Q: The target is the pilus assembly protein PilZ from Sphingomonadaceae: MTDQGSFTAWEMRPRGAARHKLFEPLAMRHAGVPLRAHMLDLSVSGALLHAERPPGIGDSVIIELQEFSAAAHVVWVRAKRFGVRFDVPLTETAVRAMLDDGGAGCA

The starting design is an 87-residue minibinder: SWLKEFLEENPELLKEYLEYSKSGGIPSQIKILMFIMRYVDDYNEMKKLKSFVKEFKKEKGIKDKEQIQELEDMEDVLEDEIEEQAA

The predicted pose of the binder on its target:
């Protein structure tokens, strides 16, 4: 993880002092079946998600964003939360567009 | 209400909400609640938000299944975060 945003950004955004998290509805597919989820955090390498019934560790999922799809696999599950790692990392530009626009757009 | 007071006490969040809300498409109060989910991180405020969402579902008689599920997802996420801080 050579991305500056993985650790340093979290240290500079103290919790409870106007720090914010994501809560973005998104569509996912797991084994070809739609899965309703919300994105709670995002980086170039992966995402933190919530779903009523998370996929299993190691499962492949497709995250359907407004203009493109991202393939990922589940790396951990805890209760209704799960973390995924993107098979191909997103660009910094794509991540910033998602965070700034709340829904993505062209770079 | 708690929602109005929260936004009045956090004017920077109100500014960010106005930019967030430009996208449209979701009833405005559900969109406000989705926006506030991004900023409420205090244990007591999360409990108040969760209670507000629960009463909002009841008071508004919401029948749209997607809107009901959205509000329930908010409650689920808040409950998990509250339990983590309480432990």
């Amino acid at each position: 993880m050579t991305d500056q945003g993985s650790f340093t950004a979290w240290e500079m955004r103290p919790r409870g002092a106007a720090r914010h998290k994501l809560f973005e509805p998104l569509a996912m597919r797991h084994a070809g079946v739609p899965l309703r989820a919300h994105m709670l955090d995002l980086s170039v390498s992966g995402a933190l998600l919530h779903a009523e019934r998370p996929p299993g560790i190691g499962d492949s999922v497709i995250i359907e964003l407004q203009e493109f799809s991202a393939a990922a696999h589940v790396v951990w599950v805890r209760a209704k939360r799960f973390g995924v790692r993107f098979d191909v990392p997103l660009t910094e530009t794509a991540v910033r567009a998602m965070l700034d626009d709340g829904g993505a757009g062209c770079a | 209400s708690w929602l109005k007071e929260f936004l009045e006490e956090n004017p920077e969040l109100l500014k960010e909400y106005l930019e967030y809300s430009k996208s449209g498409g979701i009833p405005s109060q559900i969109k406000i609640l989705m926006f506030i989910m991004r900023y409420v991180d205090d244990y007591n405020e999360m409990k108040k938000l969760k209670s507000f969402v629960k009463e909002f579902k009841k008071e508004k008689g919401i029948k749209d299944k997607e809107q009901i599920q959205e509000l329930e997802d908010m409650e689920d996420v808040l409950e998990d975060e509250i339990e983590e801080q309480a432990a």

Where do they meet?

A: Binder helix 3 lies against target residues His20 to Pro25, while helix 5 crosses target Phe23, Arg36, His38, Leu40 and His50. All structures and binding effects here are computed, not measured.

Q: Does the binder swap Q69F raise predicted binding?

A: It doesn't; binding is flat. Gln69, in helix 5, rests against target Arg36, whereas phenylalanine only grazes it, so the ring seems to add little. The starting design remains the current lead.

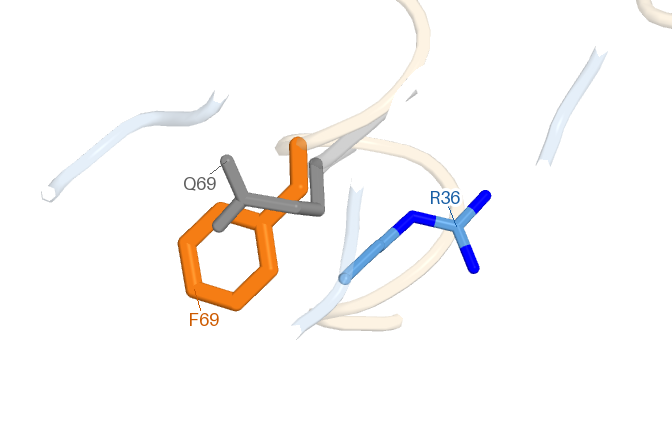
Q69F beside target Arg36, with the old side chain gray, the new one orange and target residues blue. Each close-up shows one of several predicted models, with close polar atoms joined by dashes; the text goes by what most predictions agree on, which may be fewer bonds.

Q: Is D73V likely to harm binding?

A: No, it is likely beneficial, and it becomes the current lead. Asp73, in helix 5, forms a salt bridge with target Arg36 and lies against His38 and His50. Valine gives up the bridge, keeps both histidines and adds Phe23. A small hydrophobic group probably suits these rings better than a charge. As the binder shifts, its Glu66 takes over from Glu70 in pairing with Arg36.

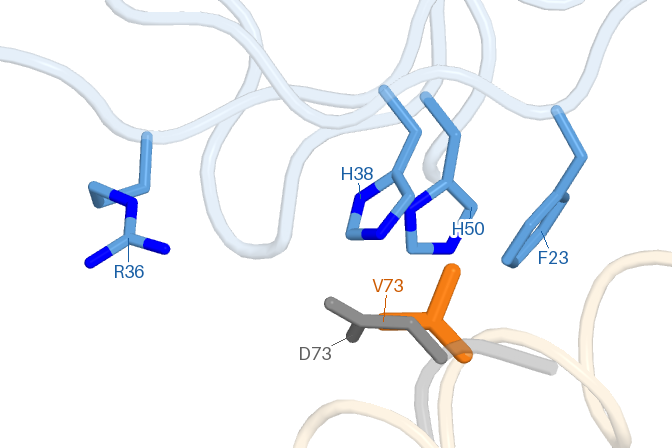
D73V with target Phe23, Arg36, His38 and His50.

Q: What happens to binding in the M46L, V73S, D76E variant?

A: It likely drops sharply, so the current lead stays. Serine at 73 hardly reaches the target rings that valine covers. Nearby, Glu76 keeps aspartate's salt bridge to target Lys80 and adds a hydrogen bond to His50, while Leu46, in helix 4, just brushes target Lys21. Lost hydrophobic contact at 73 is a plausible cause, though the swaps aren't separated.

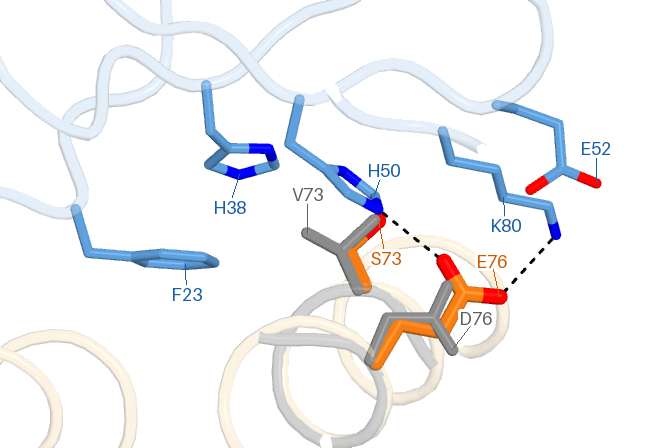
V73S and D76E with target Phe23, His38, His50, Glu52 and Lys80, the old binder laid onto the new pose.

Q: Should M37I, R38L and D80F go into affinity maturation together?

A: No; the set is predicted to undermine binding. In helix 3, Ile37 still meets target Phe23 but lacks methionine's backbone hydrogen bond to Lys21. Leu38 bonds to Lys21 through the backbone, but cannot replace arginine's hydrogen bonds to the target backbone at Leu99 and Gly102. In helix 5, Phe80 lies against target Arg78 and Arg81, forfeiting aspartate's salt bridge to the latter. Any of these losses could contribute.

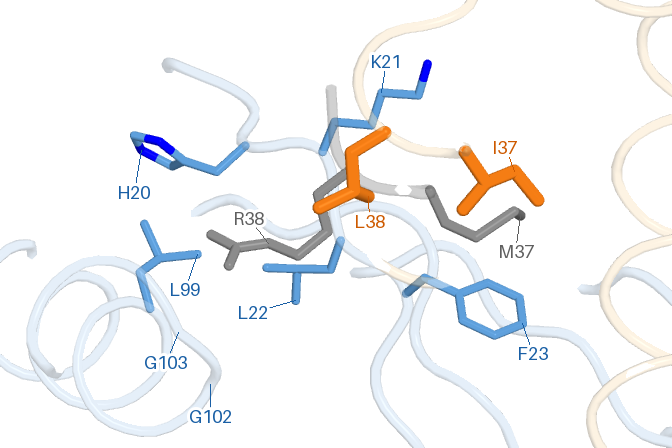
M37I and R38L with target Lys21, Leu22, Phe23, Leu99 and Gly102.

Q: Does M37E make this a weaker binder?

A: Yes, a much weaker one by prediction, and it is dropped. Met37 lies against target Phe23 and makes a backbone hydrogen bond to Lys21. The glutamate variant has no reliable docked position, perhaps because a charge is costly against that nonpolar ring.

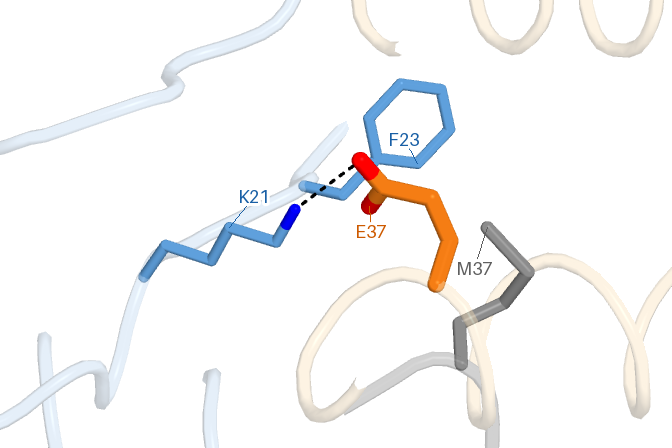
M37E with target Lys21 and Phe23.

Q: Do Y20L, M34V and R38D raise predicted binding?

A: They don't; they lower it, and are left behind. Position 20, in helix 2, has no lasting target contact either way. Val34, in helix 3, keeps methionine's contacts with target Phe23 and Pro25. Asp38 trades arginine's bonds to target Leu99 and Gly102 for a salt bridge with Arg19 and backbone bonds nearby, but sits close to the similarly charged Glu24. That charge reversal may be the cost, though it isn't isolated.

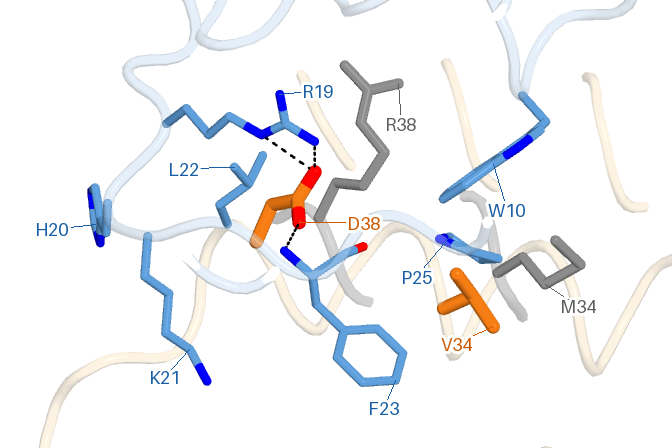
M34V and R38D with target Arg19, His20, Lys21, Leu22, Phe23 and Pro25.

Q: Is E70D likely to be harmful?

A: No, it likely helps, and it joins D73V in the current lead. Glu70, in helix 5, hydrogen-bonds to target His38. Aspartate keeps that bond and adds a salt bridge to Arg36, suggesting that the shorter acid fits both partners better. The pose adjusts, and binder Asp76 exchanges target Lys80 for a hydrogen bond to His50.

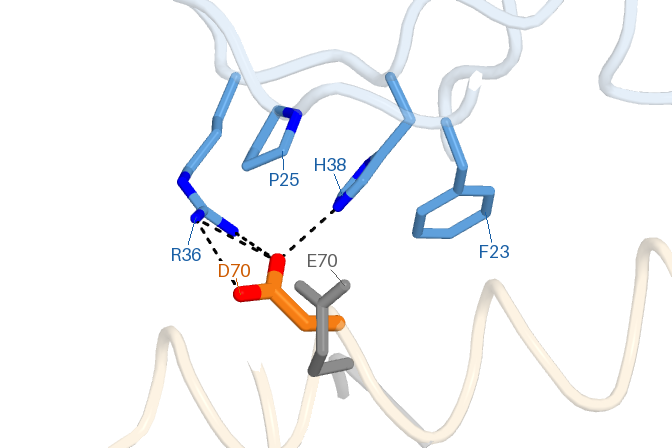
E70D with target Phe23, Pro25, Arg36 and His38.

Q: What happens to binding with Q69D?

A: It likely stays put, as does the current lead. Gln69 now hydrogen-bonds to target Arg36 and touches His38. Aspartate makes a salt bridge to Arg36 but leaves His38. With binder Glu66 and Asp70 already pairing with that arginine, another acid may be redundant.

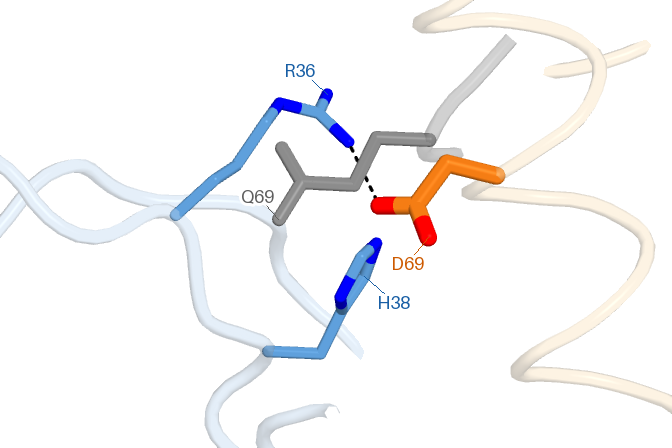
Q69D with target Arg36 and His38.

Q: Should M34P, E66D and D76F be carried forward?

A: No; together they are predicted to undermine binding severely. Pro34 retains target Phe23 but loses Pro25, and proline can distort a helix. Asp66, in helix 5, keeps glutamate's contacts with target Arg36. Phe76 rests against target His50 without aspartate's hydrogen bond. The swaps at 34 and 76 look the likelier causes, but neither appears alone.

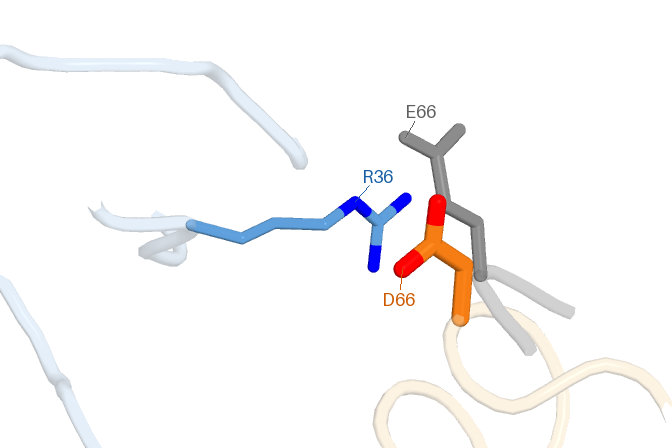
E66D with target Arg36.

Q: Does D76E on its own weaken the binder?

A: Not weaker, just equivalent by prediction, so Asp76 stays. Glutamate keeps the hydrogen bond to target His50 and reaches Lys80, but also approaches the negative Glu52, and these effects may cancel. That points toward V73S in the earlier combination, although the current lead has since changed.

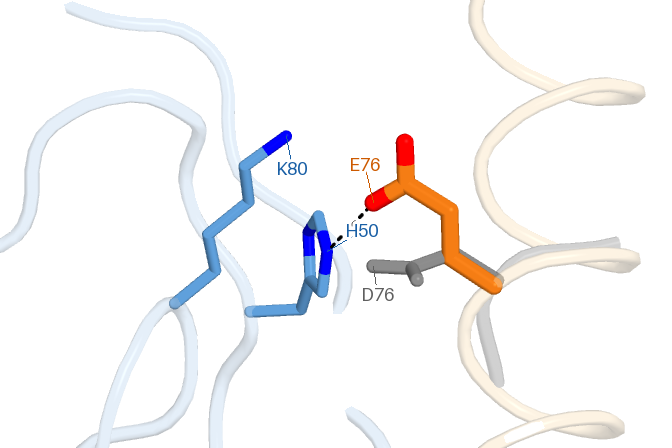
D76E with target His50 and Lys80.

Q: Do Y20K, V73F and D76Q raise predicted binding?

A: They don't; they lower it greatly and are discarded. Beforehand, Tyr20 has no stable contact, Val73 sits among target Phe23, His38 and His50, and Asp76 bonds to His50. The variant gives no trustworthy pose to inspect. Phenylalanine may be too bulky for valine's space, but the other swaps could share the blame.

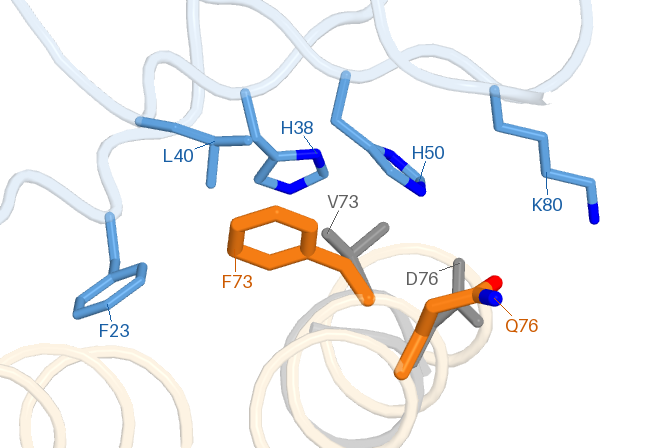
V73F and D76Q with target Phe23, His38, Leu40, His50 and Lys80.

Q: Is E66Y likely to harm binding?

A: Yes, likely very harmful, so it isn't kept. Glu66 lies against target Arg36, with a salt bridge and a backbone hydrogen bond. With tyrosine, the binder's placement becomes uncertain. The large ring may not fit there, though no contacts are available to confirm it.

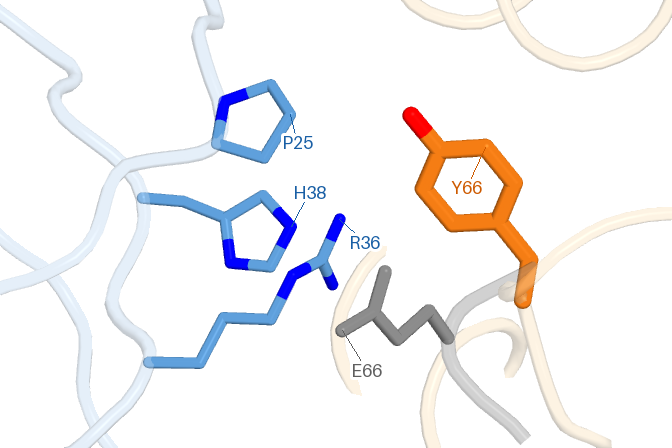
E66Y with target Pro25, Arg36 and His38, the variant laid onto the earlier pose.

Q: What happens to binding with E66N, Q69D and E83R?

A: It likely holds steady, leaving the current lead in place. Asn66 still touches target Arg36, without glutamate's salt bridge or backbone bond. Asp69 supplies a bridge instead, possibly compensating. Position 83, late in helix 5, has no regular target contact with either side chain.

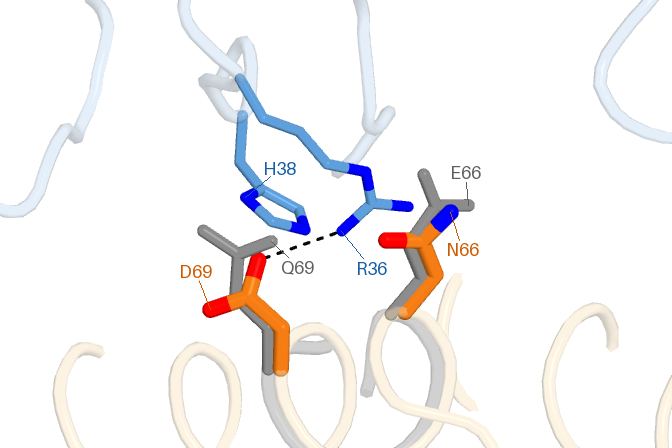
E66N and Q69D with target Arg36 and His38.

Q: Should L7I, E16K and E66N go into affinity maturation?

A: Yes; they are predicted to boost binding, and all enter the current lead. Position 7, in helix 1, stays off the interface. In helix 2, Glu16 has no steady contact, while lysine skims target Asp100 and Gly103, where positive charge may be welcome. Asn66 keeps the packing and backbone bond with target Arg36 but loses the salt bridge. These contacts don't clearly explain the gain, and no single swap can claim it.

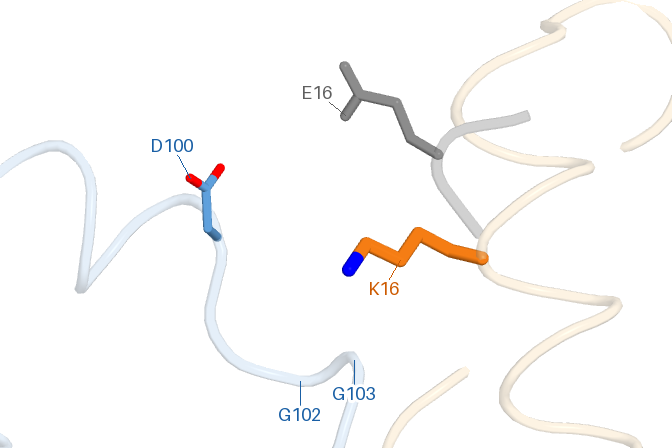
E16K with target Asp100, Gly102 and Gly103, the old binder laid onto the new pose.

Q: Does D70G make the binder weaker?

A: Yes, far weaker by prediction, so Asp70 stays. Aspartate touches target Pro25, pairs with Arg36 and hydrogen-bonds to His38. Glycine offers only glancing contact with Phe23 and His38, and may also loosen the helix. Binder Asn66 loses its backbone bond to Arg36 too.

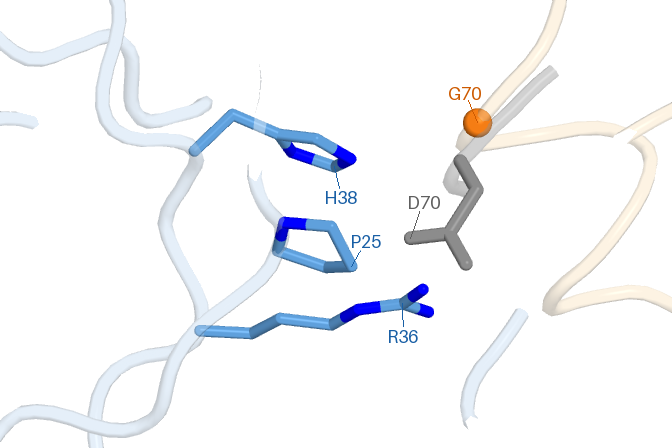
D70G with target Pro25, Arg36 and His38.

Q: Does D70Q raise predicted binding?

A: It doesn't; it lowers it steeply. Glutamine preserves the hydrogen bond to target His38 but loses Pro25 and the Arg36 salt bridge, and binder Asn66 also disengages from Arg36. The His38 bond alone seems insufficient; both charge and short reach probably matter.

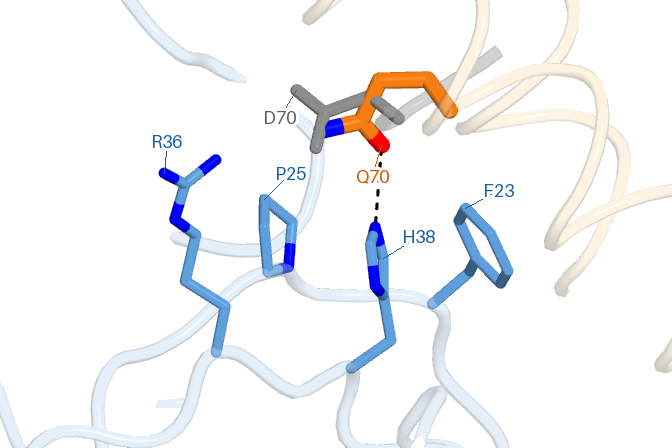
D70Q with target Phe23, Pro25, Arg36 and His38.

Q: Which design is best overall?

A: The one carrying L7I, E16K, E66N, E70D and D73V, with a confidently modelled interface and far better predicted binding than the start: SWLKEFIEENPELLKKYLEYSKSGGIPSQIKILMFIMRYVDDYNEMKKLKSFVKEFKKEKGIKDKNQIQDLEVMEDVLEDEIEEQAA

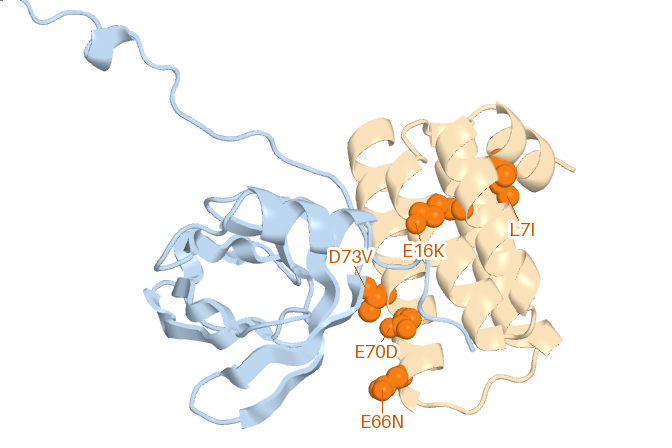
The final complex, with the target pale blue, the binder pale orange and side chains that differ from the start as orange spheres.

Q: What does this target want from a binder?

A: The predictions favor hydrophobic cover for target Phe23, supplied by binder Met34, Met37, Met74 and a compact Val73, which also meets target His38 and His50. They favor a short acid at binder position 70, engaging target Arg36 and His38. Binder Arg38 looks worth keeping for target Glu24 and the Leu99 backbone, though it is only replaced in combinations.

Elsewhere on the binder, position 66 accepts glutamate or asparagine, 76 accepts either acid, and 69 is tolerant. The predictions argue against glutamate at 37, tyrosine at 66, and glycine or glutamine at 70. Less certainly, they also disfavor proline at 34 and serine or phenylalanine at 73.